# Minibinder variants against a Boletales YCII-related domain-containing protein

The target is a YCII-related domain-containing protein from Boletales.

Target sequence: MSANSELSKFVVWAPDCTDEGALARRLAVRSSHLENANMLSKQGIVRTAGGVLTPDSADAAPSHRKFFGSCLIFEADSLEAVRQHVEEDVYYKTGVWDKEKLLILPILIATGLPPVVPS

Starting binder sequence: GFINLIKRVVNSNDPEEIRSLLKKILAIYLGDEAKDLSDYYIAHALSSAEVAGKSIKEAEESGQPLSDAEALNDFRFLNFL

Folding the sequences together gives this model.
């Protein structure tokens, strides 16, 4: 059993940078980000994830939806293991995610998570 | 089917064909809202399709090909990131 199974889950809150070039950087490296996220999802490390949208996107048509950042739930042995995955992500390395706003926090999952679907 | 649409996107060198194909792909779950997509969202969807296409090929090579429904779900996962 890992050190504490209730504390093996971590939320990553990763707002995007908001400078003029941020969206272009996101597009330029997105395929690499997706490959990494897909790999980690198949390994059971990323348990669920999504693009976070601005509040005015809630009722907007798709062409008017705006990304605010990313949110991911990791399963790992430690916070430092999650931090390593985050820092290896191209969105972190190239400044798509705002490093100063990024949070990695342990989380208690009350309602469960989707099952891991191996490749 | 859906897999054929993804394969056509990833094999096309024609930007107008790619845009048209991505609109068809997105219409599967966006319906009529897919007709009025920004250039940004089209480029976003293209990167999702490229990765989905790689997953489709890997599944075929492993002997466990995806169904159209599985490939669509995979694409939606990628496109929401």
């Amino acid at each position: 059993m890992s050190a504490n199974s209730e504390l093996s889950k971590f939320v990553v809150w990763a707002p995007d940078c908001t400078d003029e070039g941020a969206l272009a950087r996101r597009l330029a490296v997105r395929s690499s980000h997706l490959e990494n996220a897909n790999m980690l999802s198949k390994q059971g490390i990323v348990r669920t994830a999504g693009g976070v949208l601005t509040p005015d996107s809630a009722d907007a048509a798709p062409s008017h939806r705006k990304f605010f950042g990313s949110c991911l739930i990791f399963e790992a042995d430690s916070l430092e293991a999650v931090r390593q995955h985050v820092e290896e992500d191209v969105y972190y390395k190239t400044g798509v995610w705002d490093k100063e706003k990024l949070l990695i926090l342990p989380i208690l999952i009350a309602t469960g998570l989707p099952p891991v679907v191996p490749s | 089917g859906f897999i054929n649409l993804i394969k056509r996107v990833v094999n096309s060198n024609d930007p107008e064909e790619i845009r048209s194909l991505l609109k068809k792909i997105l219409a599967i779950y966006l319906g009529d809202e897919a007709k009025d997509l920004s250039d940004y969202y089209i480029a976003h969807a293209l990167s999702s399709a490229e990765v989905a296409g790689k997953s489709i090929k890997e599944a075929e090579e492993s002997g466990q090909p995806l169904s159209d429904a599985e490939a669509l779900n995979d694409f939606r996962f990628l496109n929401f990131l």

All structures and outcomes here come from computation, with nothing measured experimentally.

## Round 1: Ser38 to Thr

Changing binder Ser38 to Thr is favored by the calculation over the starting design. In this loop, serine only grazes target Ser63, whereas threonine packs against it and hydrogen bonds with both its side chain and backbone. Binder Tyr41 also settles against target Pro62 and Ser63, though contacts with target Asn38 are lost. Threonine keeps the hydroxyl and adds a methyl branch, which may steady the loop. Thr38 enters the baseline.

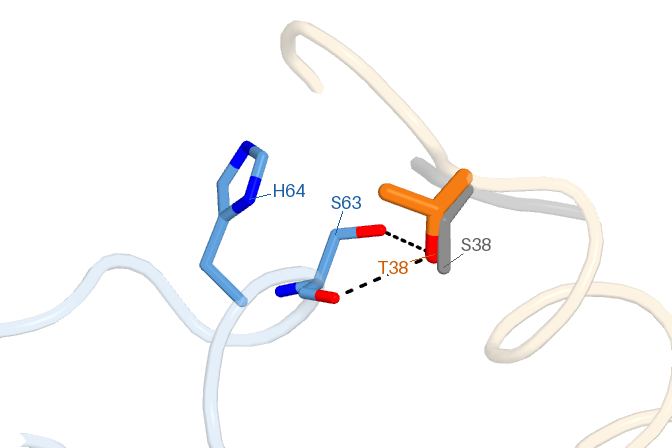
Binder Ser38 to Thr beside target Ser63 and His64, with the old side chain in gray, the new one in orange and target residues in blue. The close-ups each come from a single predicted structure, whose polar contacts are dashed; the text follows the consensus of the predictions, so the two can differ.

## Round 2: Phe80 to Asn

The calculation favors Phe80 to Asn, in the binder's fourth helix. Both residues make the same backbone-to-backbone hydrogen bond with Gly51 on a target strand. Elsewhere, binder Ser55 and Leu78 regain their contacts with target Asn38. The phenyl ring has no steady packing partner on the target, so a smaller polar side chain may simply fit more comfortably. Asn80 is carried forward.

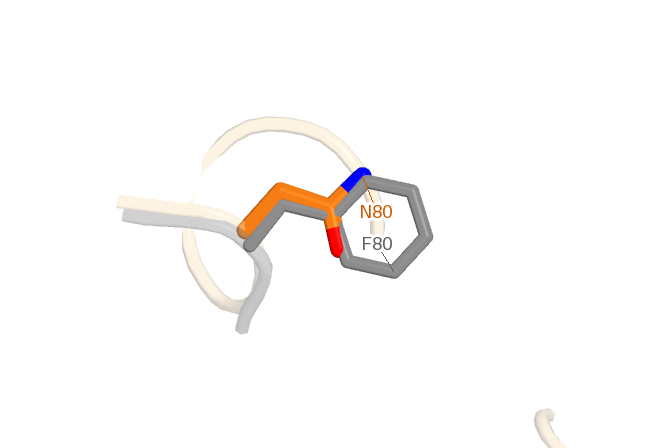
Binder Phe80 to Asn, with no target residue near enough to draw.

## Round 3: Tyr40 to Glu and Ser55 to Ile

Together, Tyr40 to Glu and Ser55 to Ile in the binder's third helix are favored. Tyr40 lies against target Leu23 and Leu27; glutamate keeps the Leu23 contact and forms a salt bridge with target Lys66. Ile55 gives up serine's hydrogen bond to target Asn38 and only brushes that residue. The new charge pair is a plausible source of the gain, but neither mutation is tested alone. Both join the baseline.

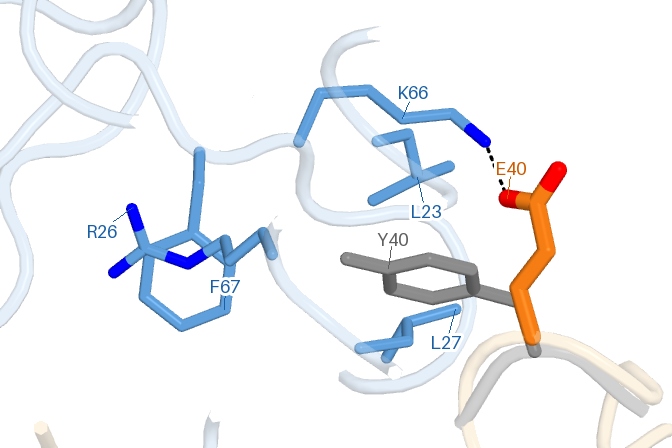
Binder Tyr40 to Glu among target Leu23, Arg26, Leu27, Lys66 and Phe67.

## Round 4: Val51 to Tyr

Val51 to Tyr, in the binder's third helix, is strongly disfavored. Valine nestles against Ser31, Leu34 and Glu35 on a target helix. Tyrosine reaches target Asn38 but leaves Ser31, and binder Ser47 and Glu50 lose their contacts with Ser31 too. The large ring probably disturbs the close fit between the helices. The baseline keeps Val51.

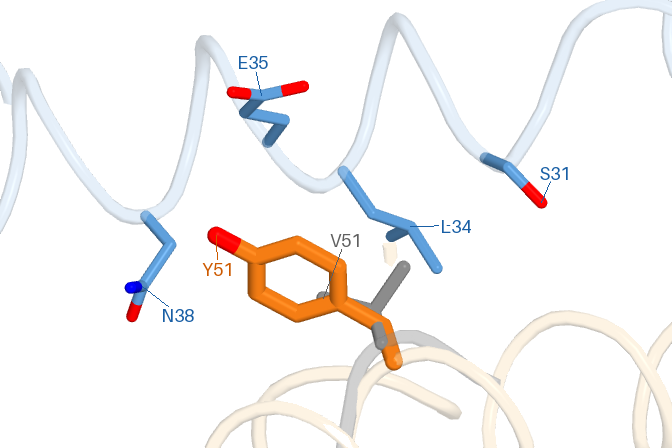
Binder Val51 to Tyr facing target Ser31, Leu34, Glu35 and Asn38.

## Round 5: Ser48 to Asn

Replacing binder Ser48 with Asn is neither favored nor disfavored. From the third helix, either side chain hydrogen bonds to target Arg30, suggesting that an amide can stand in for the hydroxyl. Meanwhile, the backbone of binder Leu81 switches its hydrogen bond from target Arg30 to Arg26. Ser48 stays.

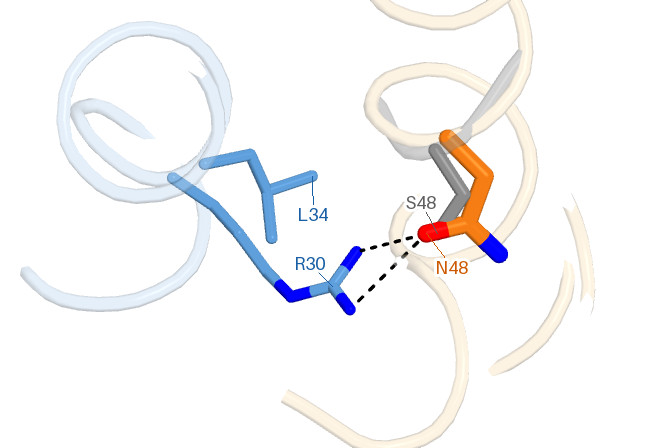
Binder Ser48 to Asn near target Arg30 and Leu34.

## Round 6: Asn79 to Met

The calculation is essentially indifferent to Asn79 to Met in the binder's fourth helix. Both residues only skim target Arg30, so the longer hydrophobic chain apparently finds little to pack against. Elsewhere, binder Glu40 picks up target Leu27 while binder Glu33 leaves target Pro62. The mutation is not kept.

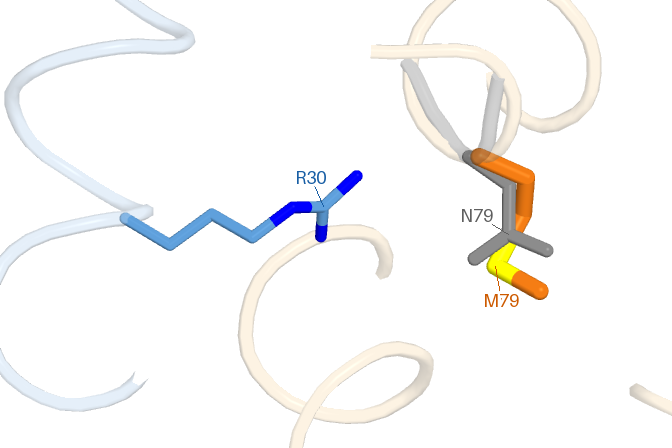
Binder Asn79 to Met alongside target Arg30.

## Round 7: Glu40 to His

Binder Glu40 to His comes out about level with the baseline. Histidine preserves the packing against target Leu23 but loses the salt bridge to target Lys66. That charge pair therefore looks dispensable, which cautions against crediting it with the gain in round 3. Glu40 remains.

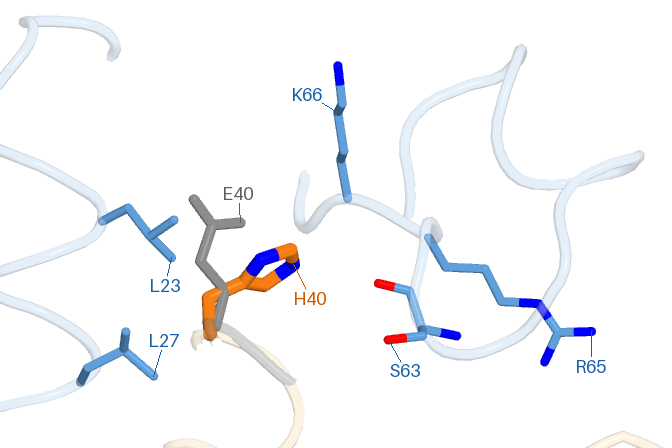
Binder Glu40 to His with target Leu23, Leu27, Ser63, Arg65 and Lys66.

## Round 8: Leu81 to Glu

At the binder's C-terminus, Leu81 to Glu is disfavored. Leucine spans target Leu34 on a helix and Ala49 and Gly50 on a strand. Glutamate keeps Leu34 and the backbone hydrogen bond to target Arg30 but loses the strand contacts, and binder Phe77 comes away from target Asn38 and Ser41. A carboxylate likely suits this nonpolar patch poorly, since burying a charge costs favorable interactions with water. Leu81 is retained.

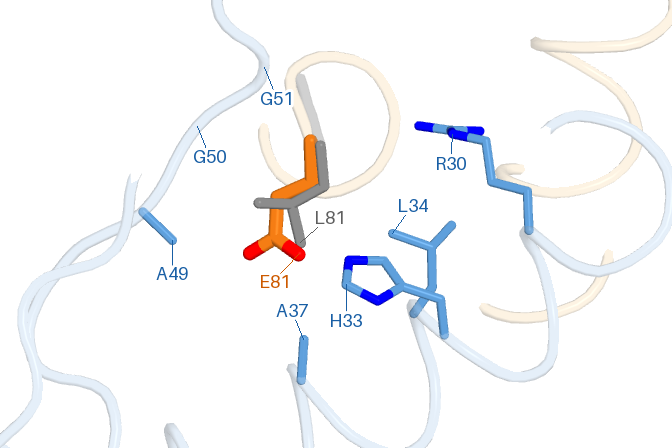
Binder Leu81 to Glu amid target Arg30, His33, Leu34, Ala37 and Ala49 through Gly51.

## Round 9: Glu33 to Asp

Shortening binder Glu33 to Asp makes little difference to the calculation. This loop residue rests against target Pro62 in both forms and keeps its negative charge, so the contact does not seem to need glutamate's extra reach. The baseline is unchanged.

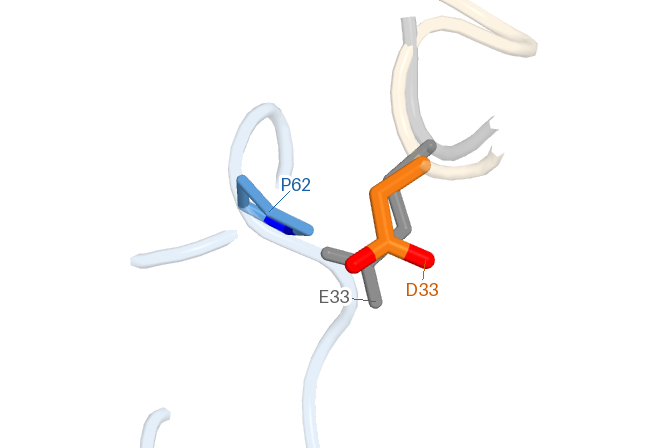
Binder Glu33 to Asp next to target Pro62.

## Round 10: Tyr41 to Ala and Ser48 to Gly

The calculation heavily disfavors pairing Tyr41 to Ala with Ser48 to Gly in the binder's third helix. Alanine loses the ring's packing against target Pro62 and Ser63, and glycine has no hydroxyl to offer target Arg30. Binder Thr38 also loses its hydrogen bond to the target Ser63 backbone, and a new salt bridge from binder Asp74 to target Lys42 does not compensate. Glycine may loosen the helix as well, but the two mutations' effects cannot be separated. Neither is kept.

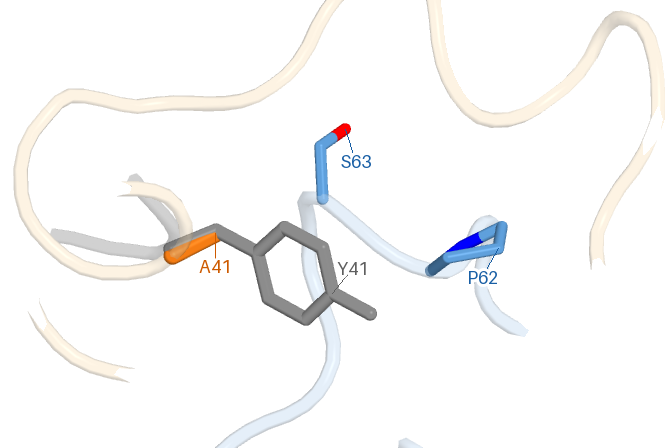
Binder Tyr41 to Ala opposite target Pro62 and Ser63.

## Round 11: Tyr41 to Ile

Binder Tyr41 to Ile is disfavored. Isoleucine still touches target Ser63 but no longer covers Pro62, and binder Thr38 again loses its bond to the Ser63 backbone. Aromatic rings often stack well on proline, so tyrosine's flat face and reach probably matter more here than hydrophobicity alone. Tyr41 stays in the baseline.

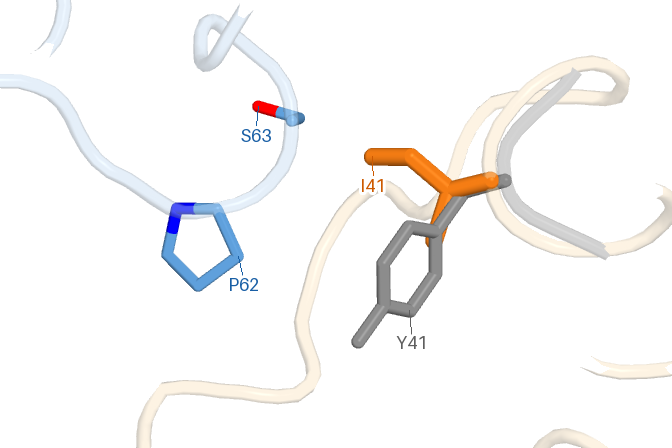
Binder Tyr41 to Ile beside target Pro62 and Ser63.

## Round 12: Leu81 to Met

Binder Leu81 to Met is roughly neutral in the calculation. Methionine keeps the backbone bond to target Arg30 and the packing against Leu34 and Ala49, while letting go of Gly50. Binder Phe77 adds a contact with target Ala37. A flexible nonpolar chain appears to fill this patch about as well as leucine, which remains in place.

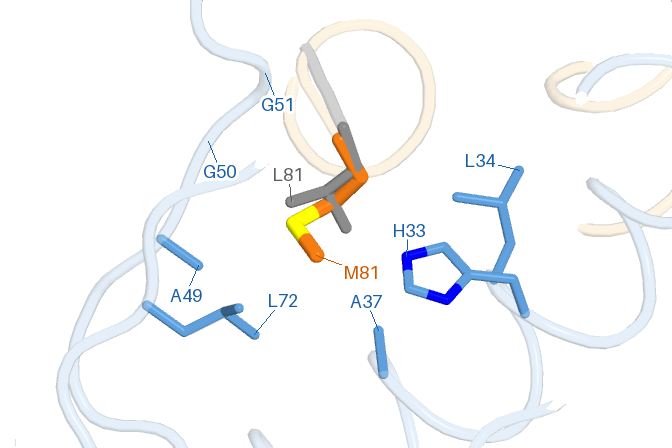
Binder Leu81 to Met among target His33, Leu34, Ala37, Ala49 through Gly51 and Leu72.

## Round 13: Leu30 to Lys and Leu81 to Arg

The binder mutations Leu30 to Lys and Leu81 to Arg are disfavored as a pair. In the second helix, Lys30 loses leucine's contact with target Pro62. Arg81 leaves target Ala49 and Gly50 and instead hydrogen bonds to target Ser41 and the Ala37 backbone, while binder Phe77 loses its packing. The new polar bonds apparently do not repay the lost contacts, although either mutation could be responsible. Both are set aside.

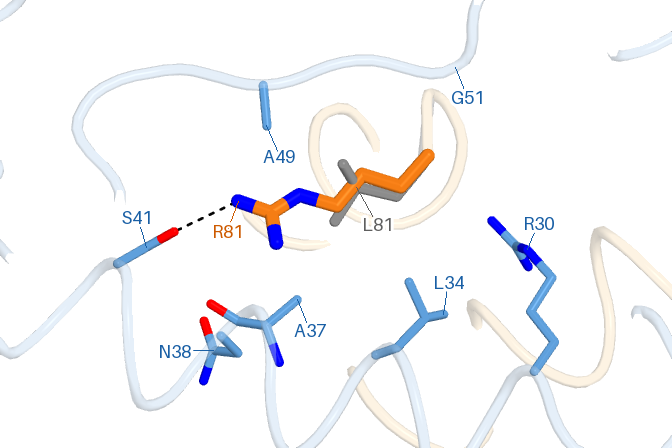
Binder Leu81 to Arg with target Arg30, Leu34, Ala37, Asn38, Ser41, Ala49 and Gly51.

## Round 14: Lys54 to His

Lys54 to His, in the binder's third helix, roughly ties with the baseline. Lysine packs against target Glu35 and forms a salt bridge with it; histidine keeps the packing and supplies a hydrogen bond. A polar partner seems sufficient here, even without a full positive charge. Lys54 is retained.

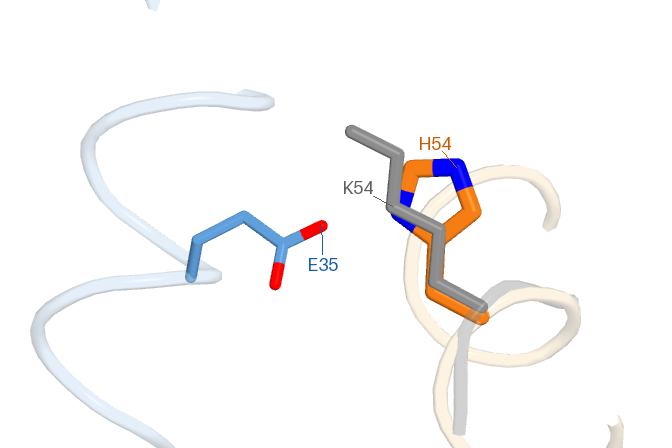
Binder Lys54 to His facing target Glu35.

## Round 15: Phe77 to Gln and Leu81 to Glu

The calculation disfavors binder Phe77 to Gln combined with Leu81 to Glu. From the fourth helix, phenylalanine lies against target Asn38 and Ser41, whereas glutamine finds no lasting contact. Glu81 again loses target Ala49 and Gly50, and binder Glu58 gains a salt bridge to target Lys42. Because Glu81 alone is already disfavored, this round does not establish a separate cost for Gln77. Neither mutation advances.

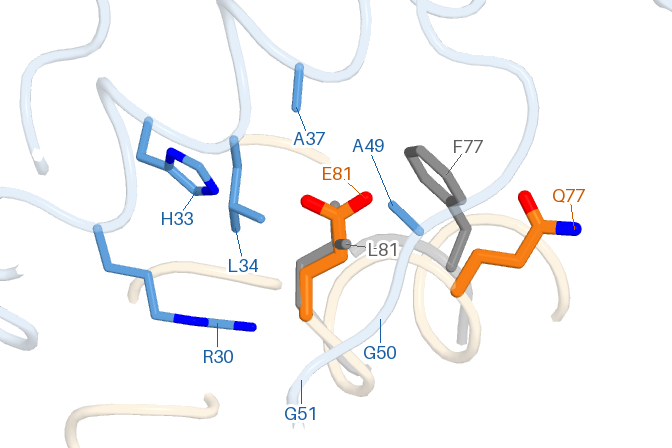
Binder Leu81 to Glu and Phe77 to Gln, with target Arg30, His33, Leu34, Ala37 and Ala49 through Gly51.

## Round 16: Leu81 to Gln

Swapping binder Leu81 to Gln is disfavored. Like glutamate, glutamine holds on to target Arg30 and Leu34 but loses Ala49 and Gly50. Since glutamine is uncharged and the similarly sized methionine is tolerated, polarity seems enough to spoil the fit. The baseline keeps Leu81.

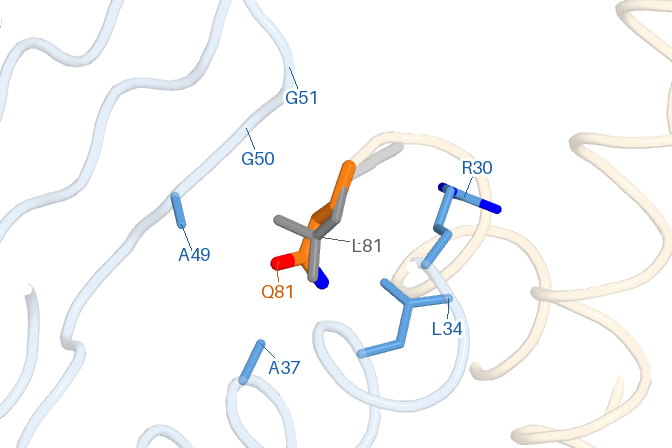
Binder Leu81 to Gln near target Arg30, Leu34, Ala37 and Ala49 through Gly51.

## Round 17: Asp36 to Gly

Asp36 to Gly, in a binder loop, leaves the calculated standing about the same. The backbone hydrogen bond to target Ser63 disappears, and glycine makes only glancing contact with target Ser63 and His64. That bond appears to contribute little, perhaps because binder Thr38 and Tyr41 already engage the same target loop. Asp36 stays.

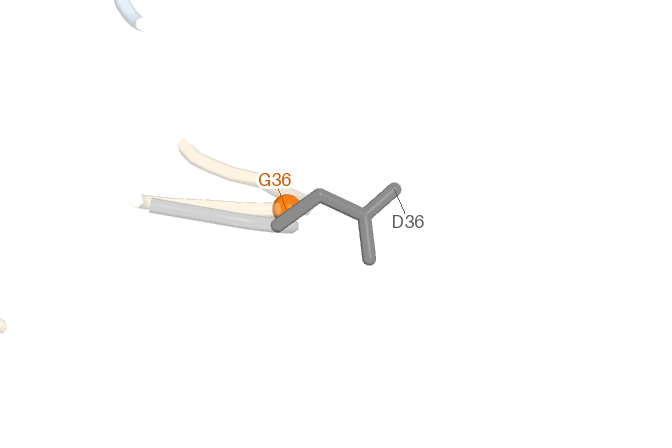
Binder Asp36 to Gly, with no target residue close enough to be shown.

## Round 18: His44 to Asp

The calculation shows no clear preference for His44 to Asp in the binder's third helix. Histidine hydrogen bonds to target Arg30 and packs against it and Phe67. Aspartate forms salt bridges with target Arg26 and Arg30 but gives up Phe67, and binder Leu81 loses its backbone bond to Arg30. The added charge pairing may roughly offset those losses. His44 remains.

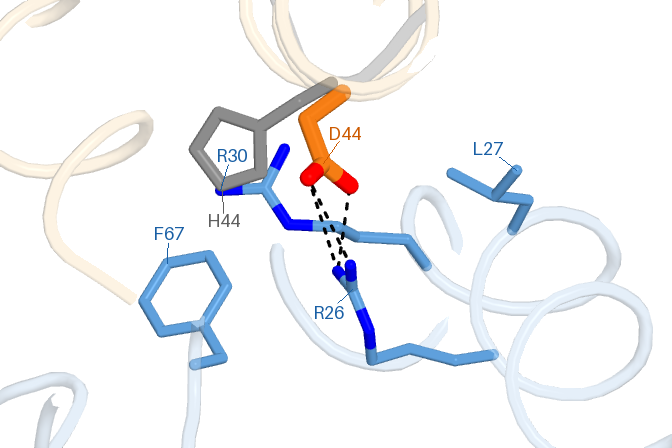
Binder His44 to Asp among target Arg26, Leu27, Arg30 and Phe67.

## The final design and what this target wants

The best design in the series is the round 3 baseline, carrying Ser38 to Thr, Tyr40 to Glu, Ser55 to Ile and Phe80 to Asn. The calculation favors it over the start by a wide margin, and its interface is predicted with confidence.

Final binder sequence: GFINLIKRVVNSNDPEEIRSLLKKILAIYLGDEAKDLTDEYIAHALSSAEVAGKIIKEAEESGQPLSDAEALNDFRFLNNL

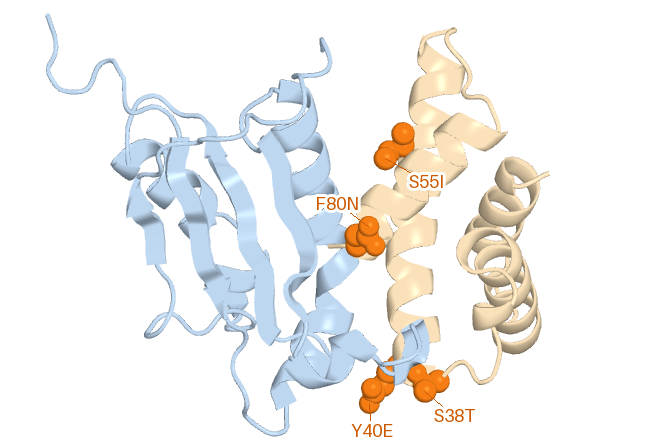
The whole final complex, with the target in pale blue, the binder in pale orange and side chains that differ from the start as orange spheres.

At target Pro62 and Ser63, the predictions favor threonine at binder position 38 for hydrogen bonding and tyrosine at 41 for packing. Along the target helix from Arg30 to Glu35, they favor compact valine at binder position 51 and accept alternative polar partners at 44, 48 and 54. Between target Leu34 and Ala49, they favor a nonpolar leucine or methionine at binder position 81. Next door, position 80 bonds through its backbone, with asparagine preferred to phenylalanine.

The predictions argue against a bulky ring at binder position 51, removal of the ring at 41, and polar or charged side chains at 81. Salt bridges can be gained or lost at 40, 44 and 54 with little computed effect, so close fit and preserved packing appear to matter more than added charge pairs.